Interviewer: Which surface of the target does this binder cover?

Designer: The target is a eukaryotic non-specific serine/threonine protein kinase, possibly just one domain of it. The binder, a nanobody, covers a patch of strands and loops that offers aromatic rings, exposed backbone and scattered charges. All structures and binding changes here are computed from predicted interfaces, not measured.

Interviewer: The target sequence is: MGYGTLDNGDWLMVGMSIFSKDRSVELRMQDDGKLAIYYNNRCAWQSTDQQISNAKGAIMQGDGNFCIYDKNGKATWHTNTAAPKGDNKTFVAVQDDGNLVLYRDGGATPIWSSKSNK

The starting binder is: AVQLQASGGGFVQPGGSLRLSCAASGFDFSDYLMGWFRQAPGKEREFVSTILPDSGTTYYADSVKGRFTISRDNSKNTVYLQMNSLRAEDTATYYCAARDIGRSEAYPRLYWGQGTQVTVSS

Predicted complex (target, then binder):
Amino acid sequence: MGYGTLDNGDWLMVGMSIFSKDRSVELRMQDDGKLAIYYNNRCAWQSTDQQISNAKGAIMQGDGNFCIYDKNGKATWHTNTAAPKGDNKTFVAVQDDGNLVLYRDGGATPIWSSKSNK
Amino acid sequence: AVQLQASGGGFVQPGGSLRLSCAASGFDFSDYLMGWFRQAPGKEREFVSTILPDSGTTYYADSVKGRFTISRDNSKNTVYLQMNSLRAEDTATYYCAARDIGRSEAYPRLYWGQGTQVTVSS
């Protein structure tokens, strides 16, 4: 867990955030069940799934999928990057350029992006 | 300019060990993902190991997990690969690689060094 990354197997729980290296970009796991990217005092991107009141958090899964779950274990949003697209060496990066990117092969191959570049 | 200089390859018997080094310059080393890839003759270059900046989290290909250890020394701008219990199938040219994870997907460059040859044979 370093600046701007959520490592394979790690959770970002409701109410928590990670920041890019220069801290200009925030990925926030909101209590309304959505992930959001903020920079320049505005919301640049949100997950588009339904609002829920019982959200648990988001997890960078061992299969390479990045998923939001509720407290009952139901997936409510995902990047659809489970194997074979992702792998057990997939991590999420919040980048200074405003982008949220999943990389597989321990960082070698980008496989998904929020496309929220500044 | 990004420069990556890999060294430490050689001939070794099965079961032996080698330590590869990669000296880096031209960028802020502590901010970069560093890694090792390898290419055997007639095969595509394949992932071996990476080490993330800041967190130090390491990833390994399944074929080398438990035998290889990646590490970095930010004071020397150097990444290492300790290779133990070497097998014939580890024979390849090994390449050091670097990526600035803070860059946009639209400019997703993985920088490569010159390779160093590892040959495992009896």

Numbering each chain sequentially, with no antibody scheme, how do they meet?

Designer: The binder's CDR2 lies against target D7, F91 and G106, CDR1 reaches target K21, and CDR3 touches target F91, D97, G107 and A108. In the framework, binder F37 meets target A108, while binder F47 and D62 meet target K89. Each design is compared with the template, meaning the best design so far.

Interviewer: Should I prioritize R99T with R103E when choosing which binders to make?

Designer: No, predicted binding falls sharply. In CDR3, binder R99 hydrogen-bonds to the backbone of target G107 and A108, while binder R103 only grazes target Q95 and D97. The design has no reliable pose. Threonine may be too short for those bonds, and glutamate may repel target D97.

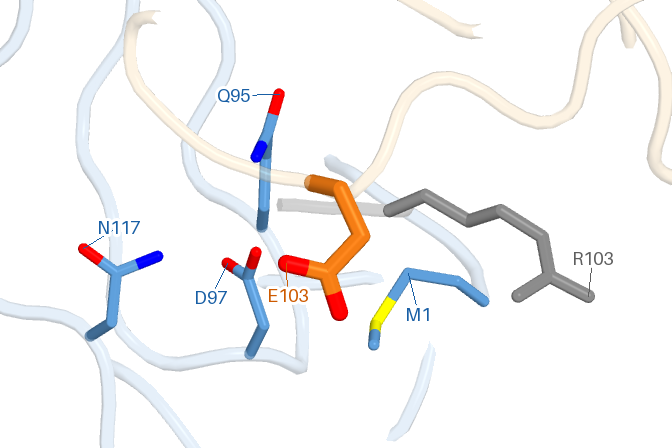
Binder R103E near target Q95 and D97, with the old side chain gray, the new one orange and target residues blue. Each close-up shows one of several predicted models, with close polar atoms joined by dashes; some don't hold up in repeat predictions, and the text doesn't count them.

Interviewer: Say we engineer in Y59N and E105Q. Gain, loss, or no real change?

Designer: A large predicted loss. Binder Y59, in CDR2, rests against target N8, K89, F91 and G106 and hydrogen-bonds to the N8 backbone. Binder E105, in CDR3, merely brushes target D97. The new contacts are uncertain, but losing the ring seems the likelier cause.

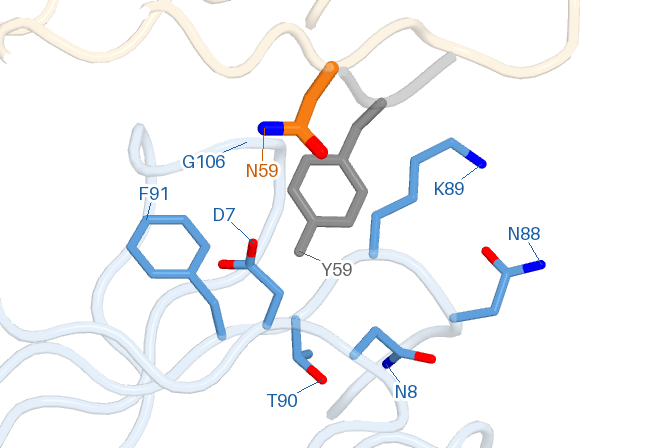
Binder Y59N among target N8, K89, F91 and G106.

Interviewer: Does L33Q with E105I give better affinity than the template has?

Designer: No, much poorer predicted affinity. Binder L33, in CDR1, lightly touches target F91, G106 and G107, and binder E105 is peripheral. No dependable pose emerges, and such slight contacts don't explain so large a drop.

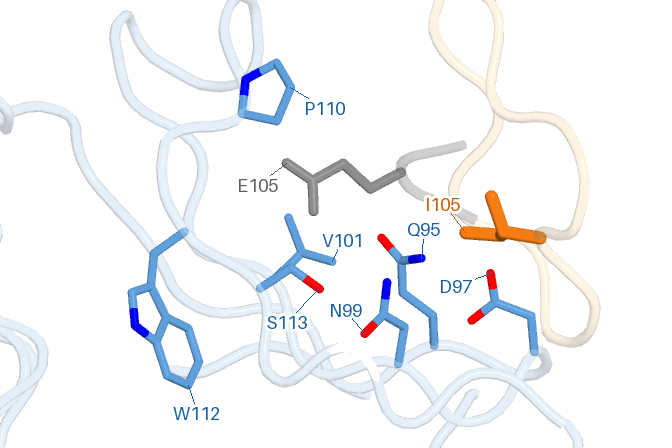
Binder E105I laid onto the template's pose, near target Q95, D97 and P110.

Interviewer: What happens to binding if we go with S104H?

Designer: Nothing really; it's predicted to stay roughly unchanged. This CDR3 serine hydrogen-bonds to target D97. Histidine, also polar, keeps that bond and adds packing against the same residue, with no evident benefit. The template keeps serine.

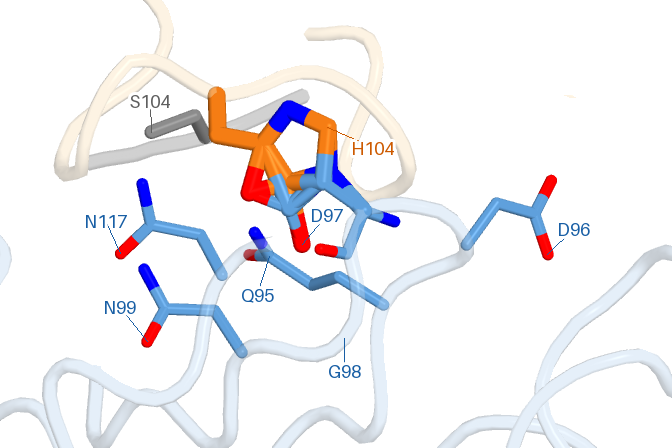
Binder S104H beside target D96, D97 and N99.

Interviewer: Should I prioritize Y59N with R103I?

Designer: No, modelled binding falls. The binder again gives up the ring that lies against target K89 and F91, along with an arginine that hardly meets the target. The drop is milder than for the previous Y59N design, but without a trustworthy pose I can't say why.

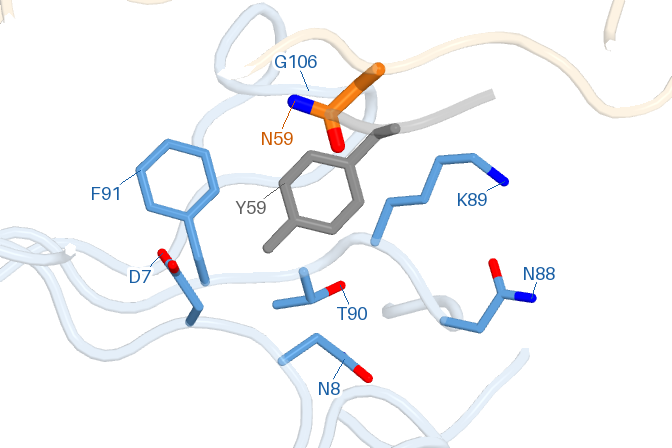
Binder Y59N with target N8, K89 and F91.

Interviewer: Say we combine L33S and Y59Q. Gain, loss, or no real change?

Designer: A loss, predicted to be large. Binder L33 and Y59 both border target F91 and G106, so polar replacements may strip away a shared hydrophobic contact. The design can't be placed with confidence, and either mutation could contribute.

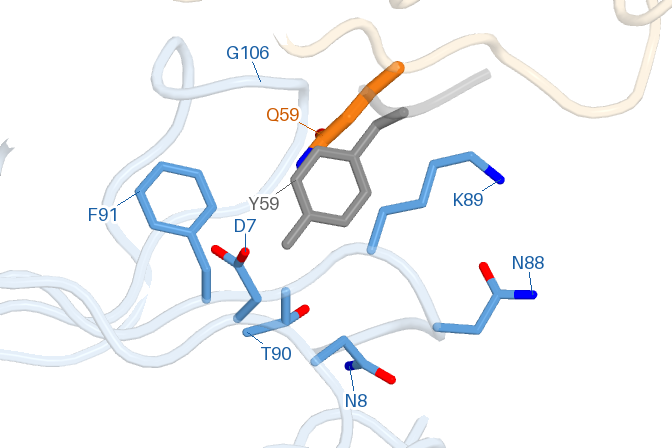
Binder Y59Q near target N8, F91 and G106.

Interviewer: Does Y59D alone give better affinity than the template?

Designer: No, computed affinity is far poorer. This isolates binder position 59. There is no reliable new pose, but aspartate, like asparagine and glutamine, lacks the broad ring that presumably lets tyrosine cover target F91 while reaching the target N8 backbone.

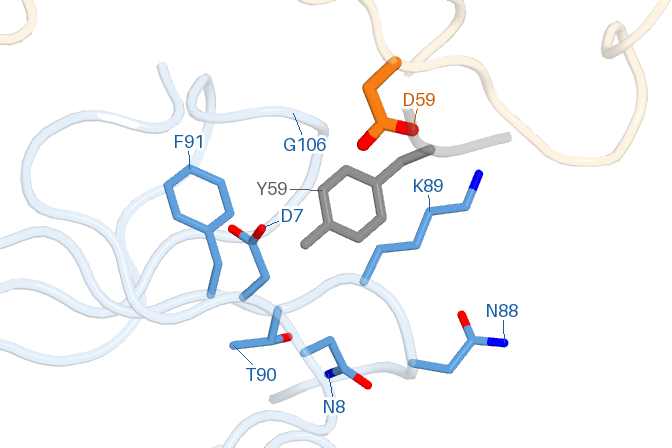
Binder Y59D among target D7, N8, K89 and F91.

Interviewer: What happens with T50N and L110V?

Designer: Predicted binding gets much weaker. Binder T50, in CDR2, sits against target G106 and hydrogen-bonds to its backbone, while binder L110, in CDR3, skims target A108. Asparagine may fit that close approach poorly, though the new arrangement is unresolved and the valine could matter too.

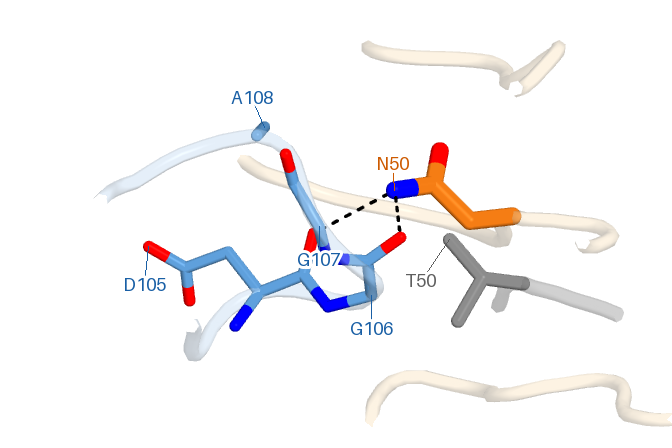
Binder T50N beside target D105, G106, G107 and A108.

Interviewer: Is L52Y with S55I worth prioritizing?

Designer: No, expected binding drops steeply. In CDR2, binder L52 leans on target F91, and binder S55 just reaches target D7. No convincing pose results. Tyrosine might crowd the target's ring, or isoleucine might sit badly beside the carboxylate.

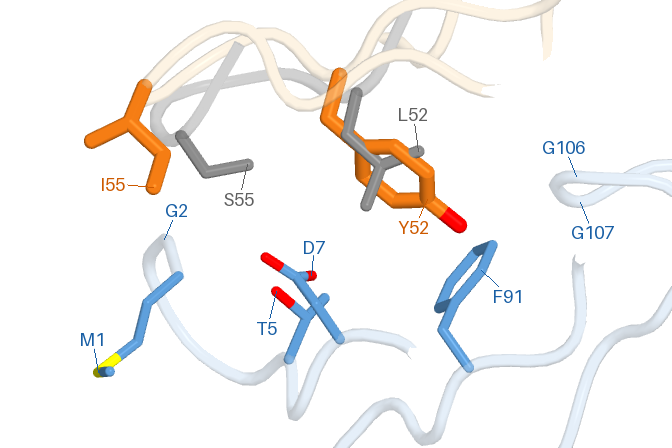
Binder L52Y and S55I laid onto the template's pose, near target T5, D7 and F91.

Interviewer: Say we introduce D31E and R103G. Gain, loss, or no real change?

Designer: A predicted gain, and this becomes the template. In CDR1, binder E31 keeps the packing and salt bridge that aspartate makes with target K21. Binder G103 trades arginine's glancing contacts for a backbone-to-backbone hydrogen bond with target D96, and binder I101 gains packing against target Y103. Glycine may let CDR3 settle closer, though the two mutations aren't separated here.

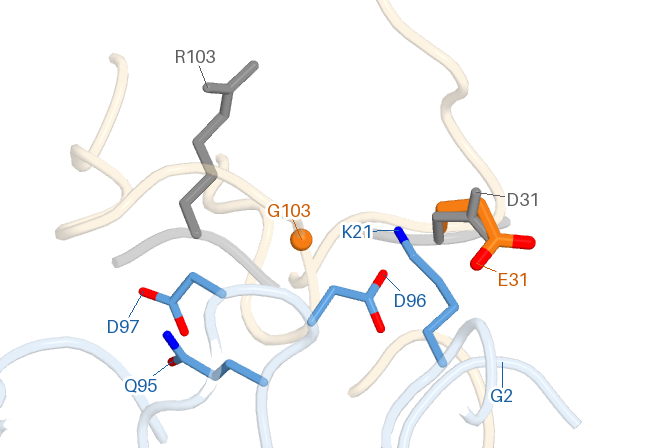
Binder R103G and D31E with target K21, D96 and D97.

Interviewer: Does P53I give better affinity than this new template?

Designer: No, far poorer in the prediction. Binder P53 makes no lasting target contact, and the design has no dependable pose, so contacts don't explain it. Proline restricts the backbone and may hold CDR2 in shape.

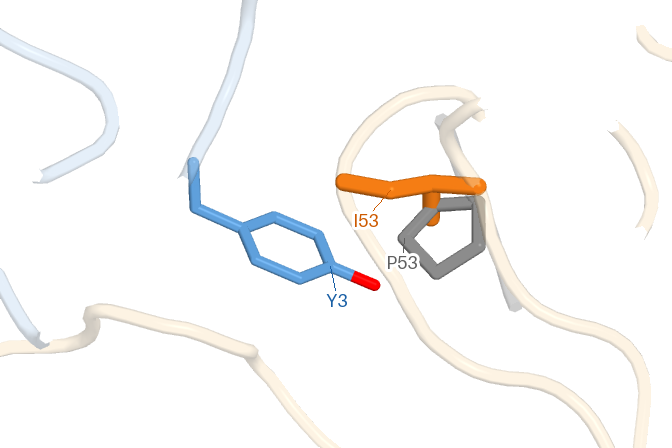
Binder P53I laid onto the template's pose, near target Y3.

Interviewer: What happens if we go with R99T and S104H?

Designer: Modelled binding weakens greatly. In this template, binder R99 lies against target Y103 besides bonding to the target G107 and A108 backbone, while binder S104 only grazes target D96 and D97. The new pose is uncertain, but S104H is neutral on the earlier template, which points toward the lost arginine.

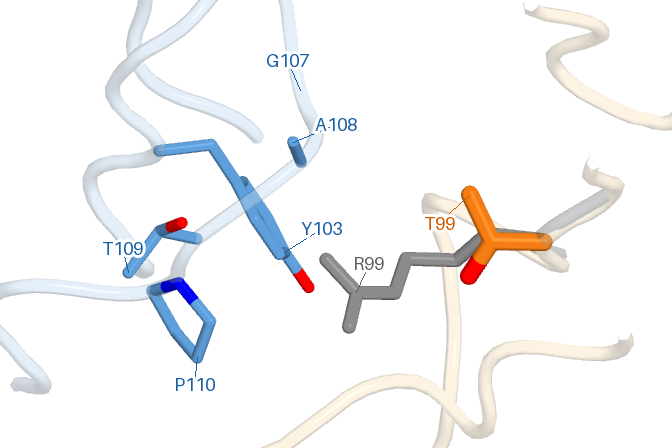
Binder R99T laid onto the template's pose, near target Y103, G107 and A108.

Interviewer: Should I prioritize T50A with G103R?

Designer: No, predicted binding falls a long way. Alanine lacks the hydroxyl that binder T50 offers target G106, and restoring arginine may disturb the backbone bond from binder G103 to target D96. With two mutations and no credible pose, I can't divide the blame.

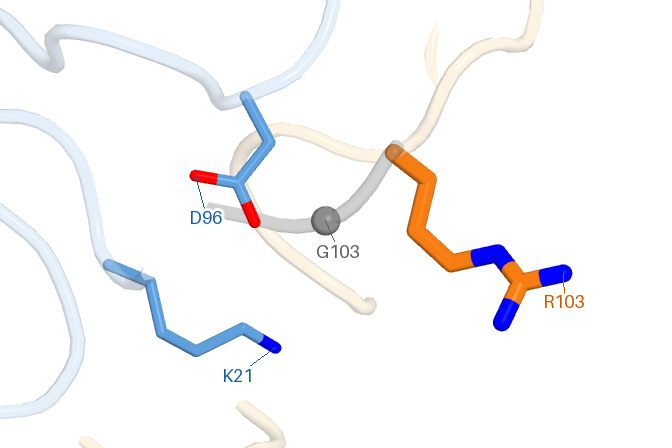
Binder G103R laid onto the template's pose, near target K21 and D96.

Interviewer: Say we engineer in D54G. Gain, loss, or no real change?

Designer: A computed gain, so it joins the template. Binder D54, in CDR2, presses against target Y3, whereas glycine scarcely reaches it. Less contact doesn't itself explain the improvement. Perhaps glycine eases the turn, or avoids the cost of partly burying a charge.

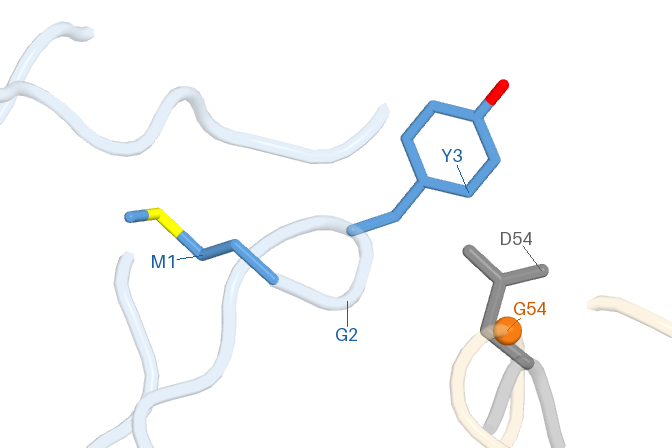
Binder D54G beside target M1, G2 and Y3.

Interviewer: Does E31D with Y107D improve on the template's affinity?

Designer: No, predicted affinity is about equal, and the template stays. The shorter binder D31 still touches target K21 but loses the salt bridge. In CDR3, binder Y107 rests on target S113, while aspartate there finds no steady partner. Neither lost contact appears essential.

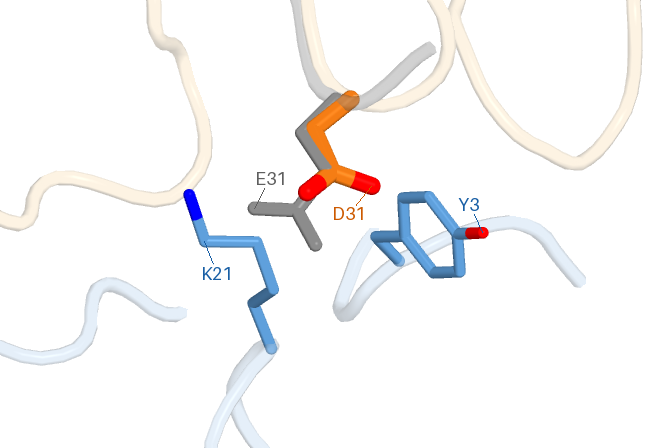
Binder E31D near target Y3 and K21.

Interviewer: What happens to binding with A106D?

Designer: It's roughly unchanged in the model, so alanine stays. This CDR3 position keeps its backbone hydrogen bond to target D97. Aspartate adds hydrogen bonds to target N99 and N117 but brings its negative charge close to target D97, and the effects may cancel.

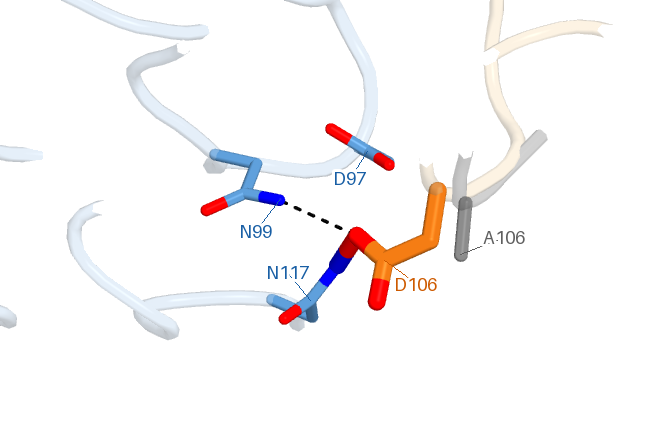
Binder A106D with target D97, N99 and N117.

Interviewer: Should I prioritize L52N with Y59Q?

Designer: No, expected binding falls heavily. Binder L52 now contacts target T5 as well as F91, and binder Y59 meets the same ring. The design has no reliable placement, plausibly because two polar amides can't replace that hydrophobic cover.

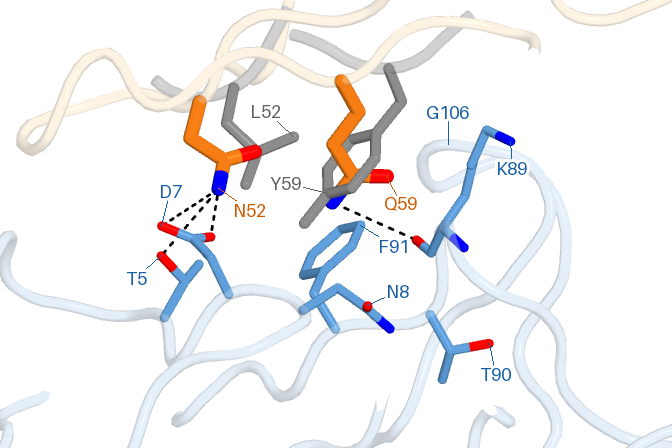
Binder Y59Q and L52N near target T5, N8 and F91.

Interviewer: Say we introduce G102L and P108S. Gain, loss, or no real change?

Designer: A predicted gain, and both CDR3 mutations are kept. Binder L102 retains glycine's backbone hydrogen bond with target D96 and adds packing against target G4 and K21. Binder P108 brushes target Q95 and Y103, while serine makes no stable contact. Leucine may fill space beside the lysine's hydrocarbon stem, though serine could also help by relaxing the loop.

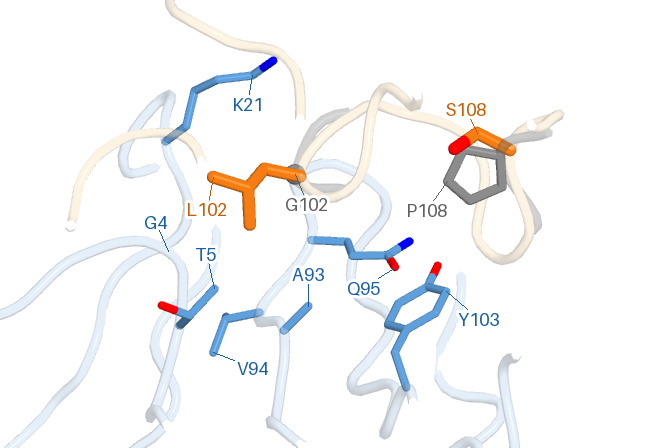
Binder G102L and P108S with target G4, K21, Q95 and Y103.

Interviewer: Which design ranks best overall?

Designer: The one carrying D31E, D54G, G102L, R103G and P108S. It is predicted to bind far better than the start, with a confidently modelled interface. Its sequence is: AVQLQASGGGFVQPGGSLRLSCAASGFDFSEYLMGWFRQAPGKEREFVSTILPGSGTTYYADSVKGRFTISRDNSKNTVYLQMNSLRAEDTATYYCAARDILGSEAYSRLYWGQGTQVTVSS

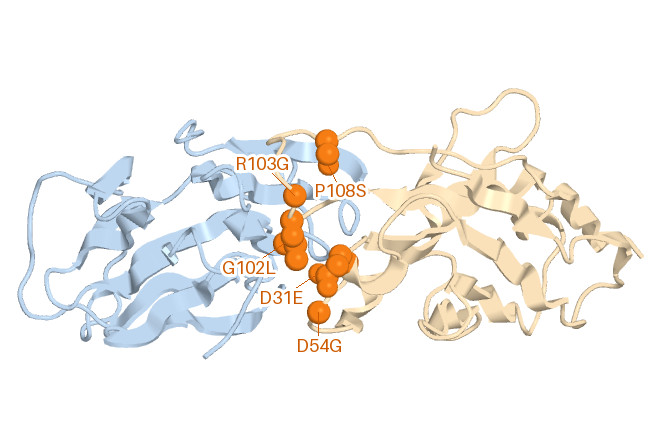
The whole final complex, with the target pale blue, the binder pale orange and side chains that differ from the start as orange spheres.

Interviewer: So what does this target want from a binder?

Designer: The predictions favor hydrophobic cover around target F91, supplied by binder Y59, L52 and I101. The tyrosine has the clearest support, since every replacement lowers predicted binding, including one made alone. They also favor hydrogen-bond donors for the target backbone from G106 to A108: a compact threonine at binder 50 and a long arginine at binder 99, although that evidence comes from paired mutations.

Near target K21, D96 and D97, they favor a CDR3 that bonds through its own backbone, with leucine at binder 102 and glycine at 103, each introduced alongside another mutation. In the best design, binder D100 supplies the salt bridge to target K21, while binder E31 simply rests against it. In CDR2, the predictions prefer proline at 53 and glycine at 54, though neither makes much contact.

They argue against trading the binder's hydrophobic side chains around target F91 for polar ones, shortening binder R99, or assuming that a residue with little contact is free to change. Extra hydrogen bonds also bring no predicted gain when they come with an acid placed beside target D97.